# Mutating a minibinder against a Clostridium immunity protein

The surface covered by the binder was a patch of helices and neighbouring loops on an Immunity protein 30 domain-containing protein from Clostridium. It mixed aliphatic side chains with histidine and tyrosine rings, bordered by polar residues.

Target sequence: MTDYANLANTEVDKLLKGEIKDMYGKYIEEIICELLIWALHSNKKANEFFINILDDSELLELLFYILLDESEDYSNDARIAAAHYIGKFDEDLLKKHKDEILYALTYEIHALHPFVNQKRPSWLNEK

Starting 94-residue minibinder: MSLYEALEILEEIVKVAKKNGISLDRLISVIMYINFEDEEEIEEMVEYVAEEHEFSEEDREFFREKLFELKEGIDLFFEEGISLTDLIKEIYNQ

The two are predicted to dock like this:
């Protein structure tokens, strides 16, 4: 395990041991963004965090907020990771966000399309 | 593998992708997603992209092989603080 991998595990452990949700039960945006970046950088614990909650509609809404924020306040790495995990969410949840998915397809981007590298689900083309 | 070797692999990937008409945006997505995907998922992604862009069998196998080679060294770019997306864009536009 490289020095970088050890650093990543230490930092992710700190994030996961801390408070991930605020006093209202909402995901803390900054924590989620940092976990997204570490997941993109191959950290298994960060990845496992996301793949175990792909049915959480609040997380999905935050991922779309991060992905679609035109202010460019978010790291490209966080936005790319958000696109990746959005594409793996439960289909019934994703259908509720059809318009956001279609909007993401209009971006000139560095990999911000949840389904760019796979066959699009047929329901994206339904009326 | 060294950073230099990883860079050479990346350049070969960009070259075969451009030859086959893959857009910059798709290529960034393909390359960045190899970190998230297991071997089976990478194979499915390669098959989908190669079919859509009508790769020859030779180019499909080369693309696949280089993506797996890059996966072994892609963290070297992150360790050095290199923006992989910016690097891909630079190579693609040469």
């Amino acid at each position: 395990m490289t020095d970088y991998a050890n650093l990543a595990n230490t930092e992710v452990d700190k994030l996961l041991k801390g408070e991930i949700k605020d006093m209202y039960g909402k995901y803390i945006e900054e924590i989620i963004c940092e976990l997204l970046i570490w997941a993109l950088h191959s950290n298994k614990k960060a990845n496992e965090f996301f793949i175990n909650i792909l049915d959480d509609s609040e997380l999905l809404e935050l991922l779309f907020y991060i992905l679609l924020d035109e202010s460019e306040d978010y790291s490209n790495d966080a936005r790319i990771a958000a696109a990746h995990y959005i594409g793996k969410f439960d289909e019934d949840l994703l259908k509720k966000h059809k318009d956001e998915i279609l909007y993401a397809l209009t971006y000139e981007i560095h990999a911000l399309h949840p389904f760019v590298n796979q066959k699009r689900p047929s329901w994206l083309n339904e009326k | 593998m060294s950073l230099y070797e990883a860079l050479e692999i990346l350049e070969e990937i960009v070259k075969v992708a451009k030859k086959n008409g893959i857009s910059l945006d798709r290529l960034i997505s393909v390359i960045m997603y190899i970190n998230f995907e297991d071997e089976e998922e990478i194979e499915e992604m390669v098959e989908y992209v190669a079919e859509e862009h009508e790769f020859s069998e030779e180019d499909r196998e080369f693309f696949r092989e280089k993506l797996f080679e890059l996966k072994e060294g892609i963290d070297l770019f992150f360790e050095e603080g290199i923006s992989l997306t910016d690097l891909i864009k630079e190579i693609y536009n040469q």

The binder met this patch with its second, third and fourth helices. All structures and binding effects described here were computed, and only experiments could confirm them. Each variant was compared with the parent sequence, the best design up to that point, and its mutations were kept only if predicted binding improved.

## E to K at position 37

Changing E to K at position 37 improved predicted binding, and the variant became the parent sequence. This binder loop residue had grazed target H84 and K88, and as lysine it only brushed Q118. Elsewhere, binder R26 gained a hydrogen bond to target N117, and binder V49 packed against the same residue. The benefit may therefore have been indirect.

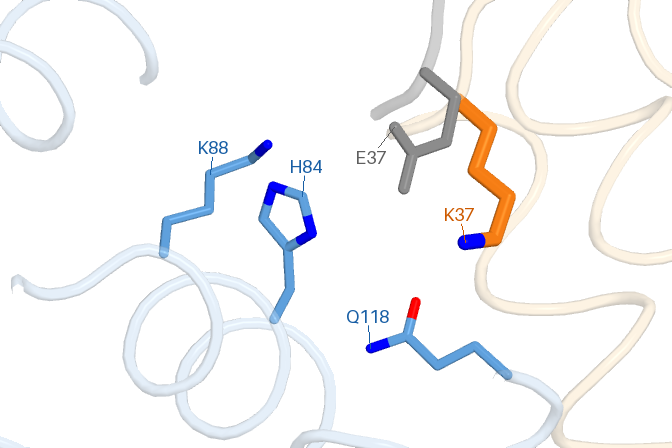
E to K at position 37 near target H84, K88 and Q118, with the old side chain gray, the new one orange and target residues blue. Here and below, any dashes link polar atoms that lie close in one sampled model; the text goes by what most predictions agree on, which may be fewer bonds.

## F to E at position 36 and E to M at position 79

Together, F to E at position 36 and E to M at position 79 were predicted to be severely damaging, leaving no reliable model of the complex. In helix 2, binder F36 had nestled among target A39, L40, A81, H84 and Y85, while E79 in helix 4 lay against target Y4. Putting a charge into that largely nonpolar pocket was the likelier problem, although neither mutation was tested alone.

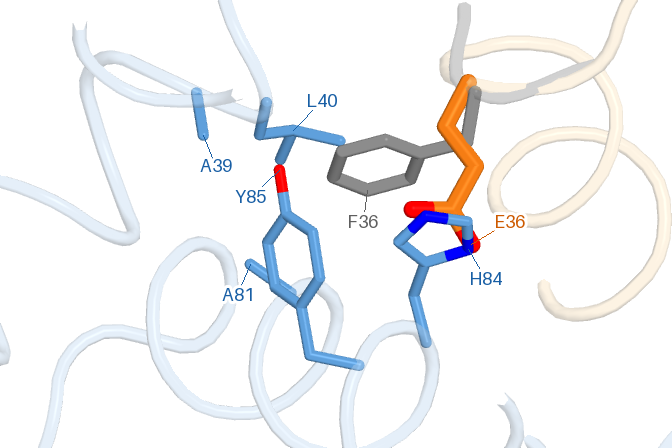
F to E at position 36, overlaid on the earlier pose, with target A39, L40, A81, H84 and Y85.

## V to N at position 30

Predicted binding fell sharply with V to N at position 30, and the binder could not be placed with confidence. Its V30, in helix 2, had made only marginal contact with target N117, too little to explain the loss. Asparagine is polar and a poor helix former, so it may have unsettled the binder itself.

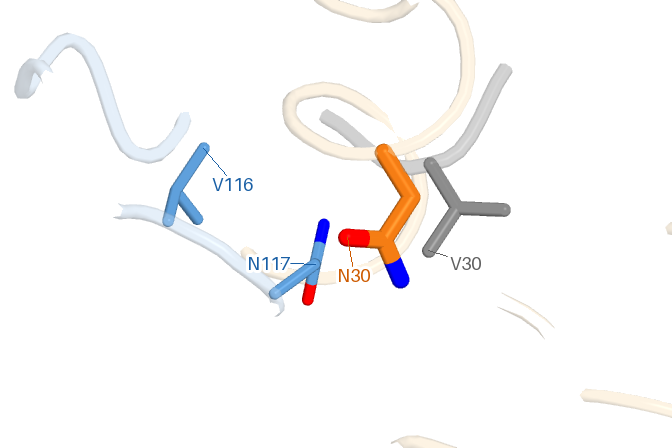
V to N at position 30, overlaid on the earlier pose, with target V116 and N117.

## D to E at position 75

D to E at position 75 was predicted to be tolerated, without enough benefit to be kept. Binder D75 in helix 4 had hydrogen-bonded to target S42, whereas the longer glutamate only skimmed H41 and S42. That bond appeared dispensable, at least while the negative charge remained.

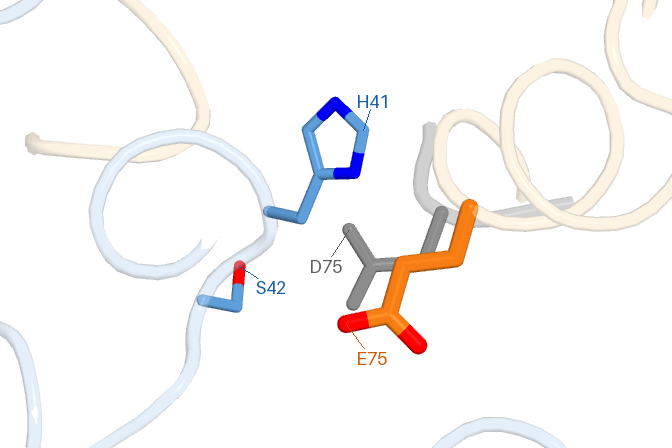
D to E at position 75 beside target H41 and S42.

## D to N at position 75 and F to I at position 78

Combining D to N at position 75 with F to I at position 78 reduced predicted binding. Binder N75 lacked the hydrogen bond to target S42, while I78, also in helix 4, still rested on target Y4 and H41 as phenylalanine had. The missing charge or the missing aromatic ring could have been responsible.

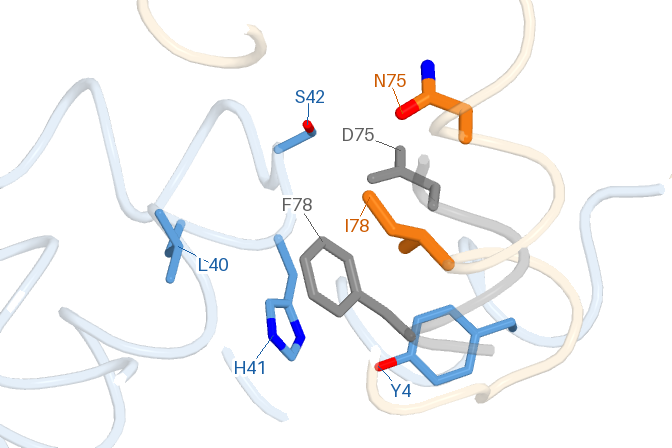
F to I at position 78 and D to N at position 75, with target Y4, L40, H41 and S42.

## N to P at position 35

N to P at position 35 was predicted to be advantageous and entered the parent sequence. In helix 2, binder N35 had hydrogen-bonded to target S42 and the backbone of L40. Proline gave up both bonds and packed against L40. Its compact, rigid ring may have suited the local backbone shape, and exposed hydrogen bonds often contribute little because water competes for them.

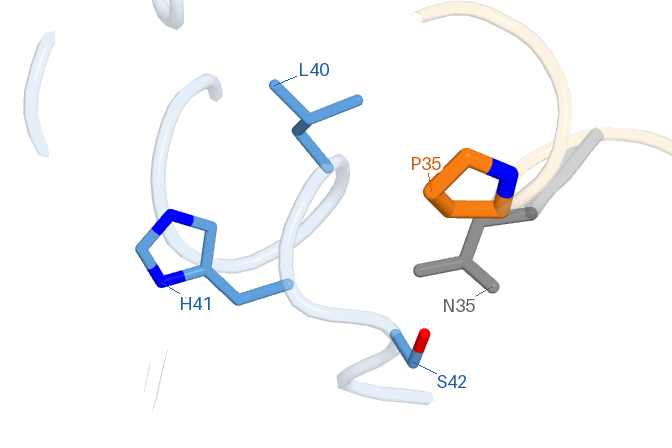
N to P at position 35 beside target L40, H41 and S42.

## M to F at position 32

With M to F at position 32, predicted binding was greatly reduced. Both side chains reached from helix 2 to target I80, but binder P35 lost its packing on target L40. A salt bridge gained between binder E41 and target K88 did not compensate. The rigid ring probably fitted this space less well than flexible methionine.

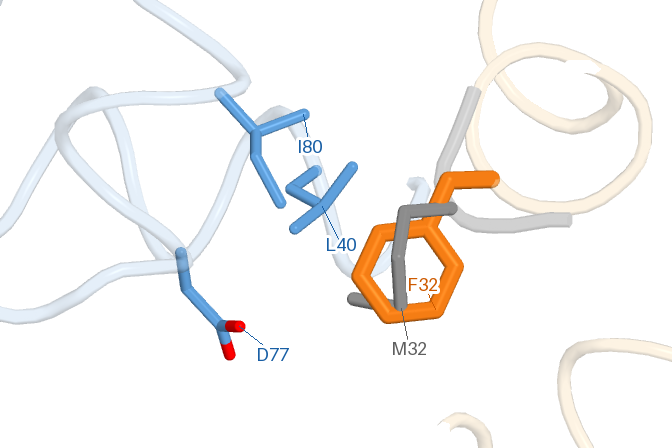
M to F at position 32 with target L40, D77 and I80.

## Y to H at position 48

The mutation Y to H at position 48 was predicted to be damaging. From binder helix 3, either ring lay against target N117 and Q118, and the variant also gained the salt bridge from binder E41 to target K88. The contacts offered no clear cause, though the smaller histidine may have covered the loop less fully.

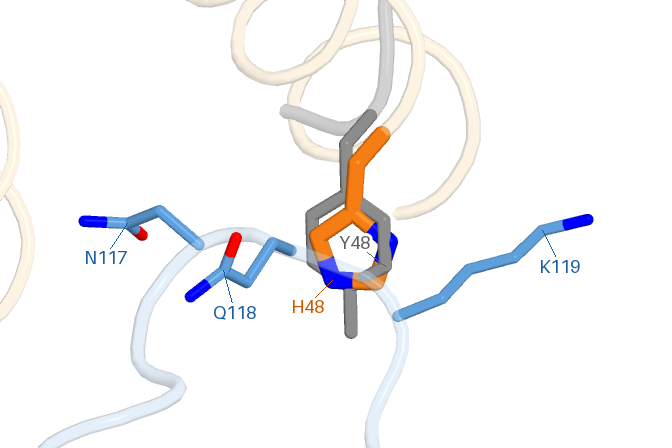
Y to H at position 48 with target N117, Q118 and K119.

## P to M at position 35

Replacing P with M at position 35 caused a large drop in predicted binding. Methionine still packed on target L40. Binder D75 lost its hydrogen bond to target S42, while binder Y33 gained one to the backbone of target H84. Nonpolar contact alone was apparently insufficient, suggesting that proline's size or rigidity mattered.

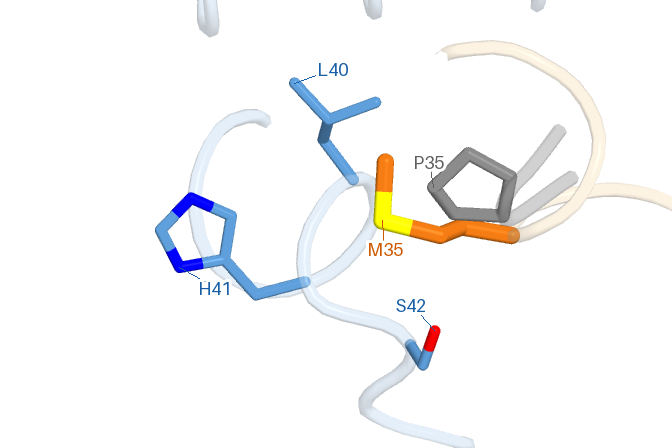
P to M at position 35 beside target L40, H41 and S42.

## Y to Q at position 48 and F to N at position 78

The pairing of Y to Q at position 48 and F to N at position 78 was predicted to be highly damaging. Binder Q48 scarcely reached target N117 and Q118, and binder V49 lost its contact with N117. Binder N78 touched target Y4 as well as H41, which F78 had covered in the parent sequence. Looser packing on the loop was a plausible cause, but two rings had been removed at once.

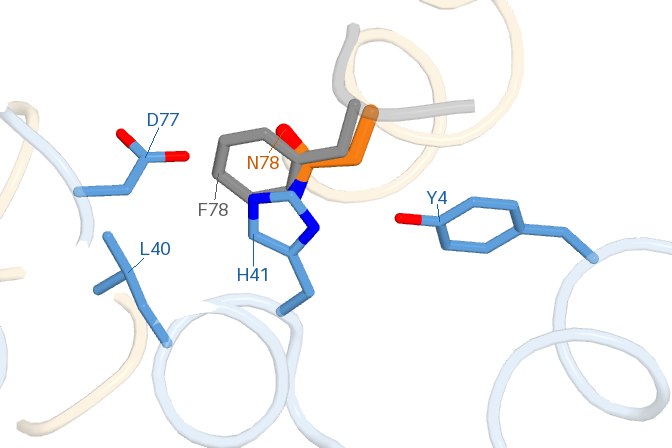
F to N at position 78 with target Y4, L40, H41 and D77.

## F to Q at position 78

On its own, F to Q at position 78 reduced predicted binding. Glutamine kept the contact with target H41, so the nature of the side chain seemed to count. A flat, nonpolar ring probably complemented the histidine better, consistent with the losses in the variants carrying I78 or N78.

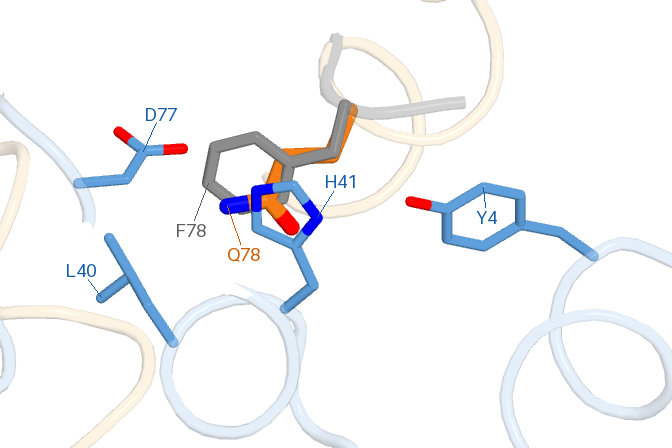
F to Q at position 78 with target Y4, L40, H41 and D77.

## M to L at position 32

Predicted binding was reduced by M to L at position 32. Leucine retained the packing on target I80, and binder F78 even gained contact with target Y4. Taken with the phenylalanine result, this suggested a space shaped for a slender, unbranched side chain.

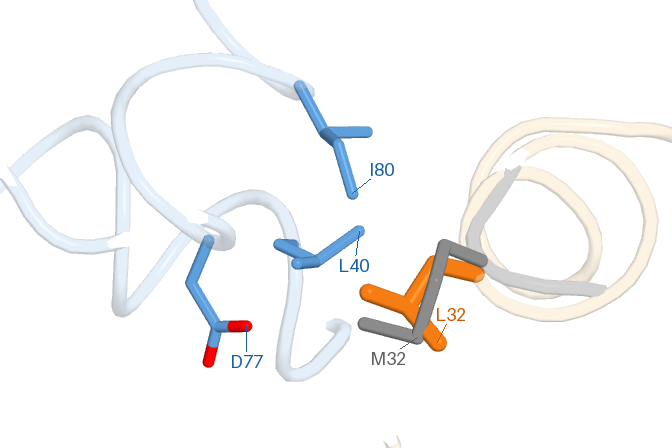
M to L at position 32 with target L40, D77 and I80.

## T to H at position 85

T to H at position 85 left predicted binding essentially unchanged, and threonine stayed. In helix 5, binder T85 had grazed target N76 and I80, and histidine grazed only N76. Such a peripheral position probably had little to gain or lose.

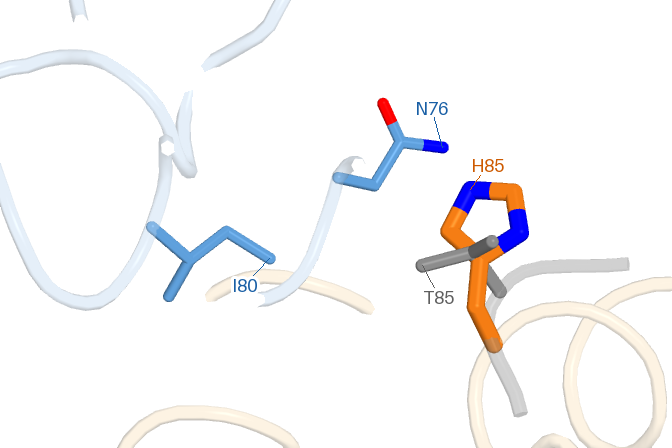
T to H at position 85 near target N76 and I80.

## V to M at position 30 and F to L at position 68

V to M at position 30 together with F to L at position 68 improved predicted binding, and both joined the parent sequence. Binder M30 touched target N117 as lightly as valine had, and position 68 in helix 4 made no consistent target contact before or after. Binder F78 gained packing on target Y4. Repacking within the binder might explain the benefit, which could not be assigned to either mutation.

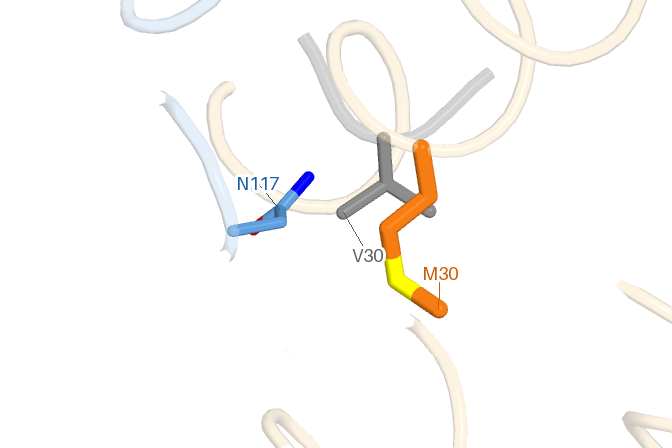
V to M at position 30 near target N117.

## Y to W at position 33

Y to W at position 33 was predicted to be strongly damaging. In helix 2, binder Y33 had packed against target I80, H84, A111 and V116 and hydrogen-bonded to the backbones of H84 and A111. Tryptophan instead bonded to the I80 backbone and lay against A83, H84 and P114, while binder Y48 gained contact with target K119. The larger ring seemed unable to reproduce tyrosine's fit.

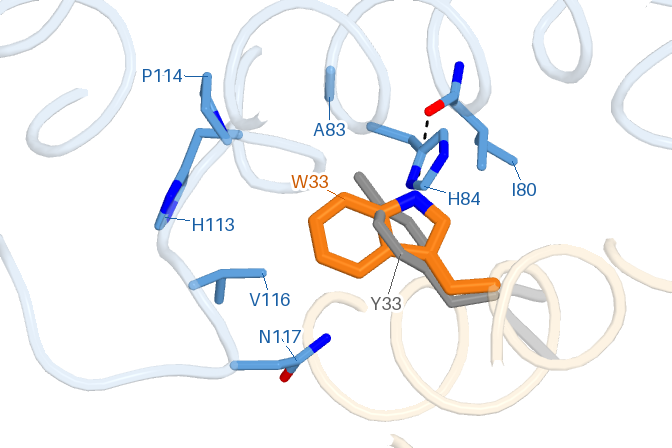
Y to W at position 33 with target I80, A83, H84, H113, P114, V116 and N117.

## Y to T at position 33

After Y to T at position 33, predicted binding was much reduced. Threonine lost both backbone hydrogen bonds and kept only a faint contact with target V116. It was probably too short to span the site that tyrosine had filled.

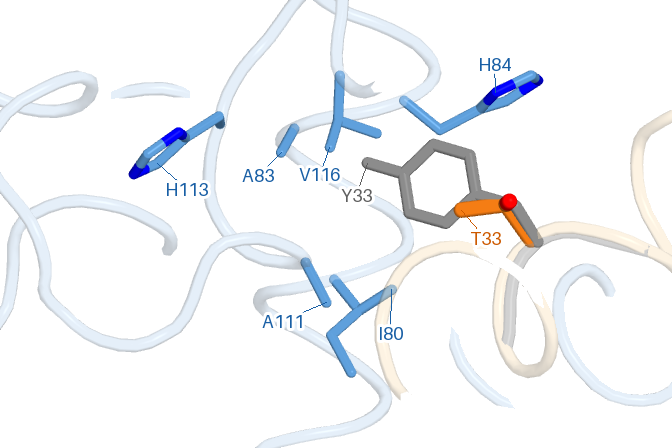
Y to T at position 33 with target I80, A83, H84, A111, H113 and V116.

## The resulting design and the target's preferences

The best design carried E to K at position 37, N to P at position 35, V to M at position 30 and F to L at position 68. Its interface was modelled with confidence, and its predicted binding was greatly improved over the start.

Final sequence: MSLYEALEILEEIVKVAKKNGISLDRLISMIMYIPFKDEEEIEEMVEYVAEEHEFSEEDREFFREKLLELKEGIDLFFEEGISLTDLIKEIYNQ

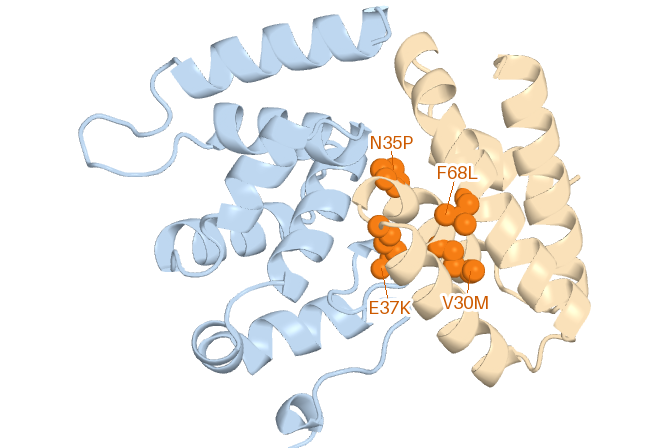
The final complex, with the target pale blue, the binder pale orange and the side chains that differ from the start as orange spheres.

The predictions favored a closely fitted centre on binder helix 2: flexible M32 against target I80, Y33 combining ring packing with hydrogen bonds to the target backbone, and F36 in the pocket between target L40 and Y85. On the flanks they favored aromatic rings, with binder F78 against target Y4 and H41, and binder Y48 against target N117 and Q118. Target N117 also received hydrogen bonds from binder R26 and S29.

Around this centre, the models preferred proline at binder position 35, lysine at 37 and a nonpolar residue at 30, with some latitude at 75 and 85. They argued against reshaping the side chains at 32 and 33, replacing the rings at 48 and 78 with smaller polar groups and, less certainly, placing a charge at 36.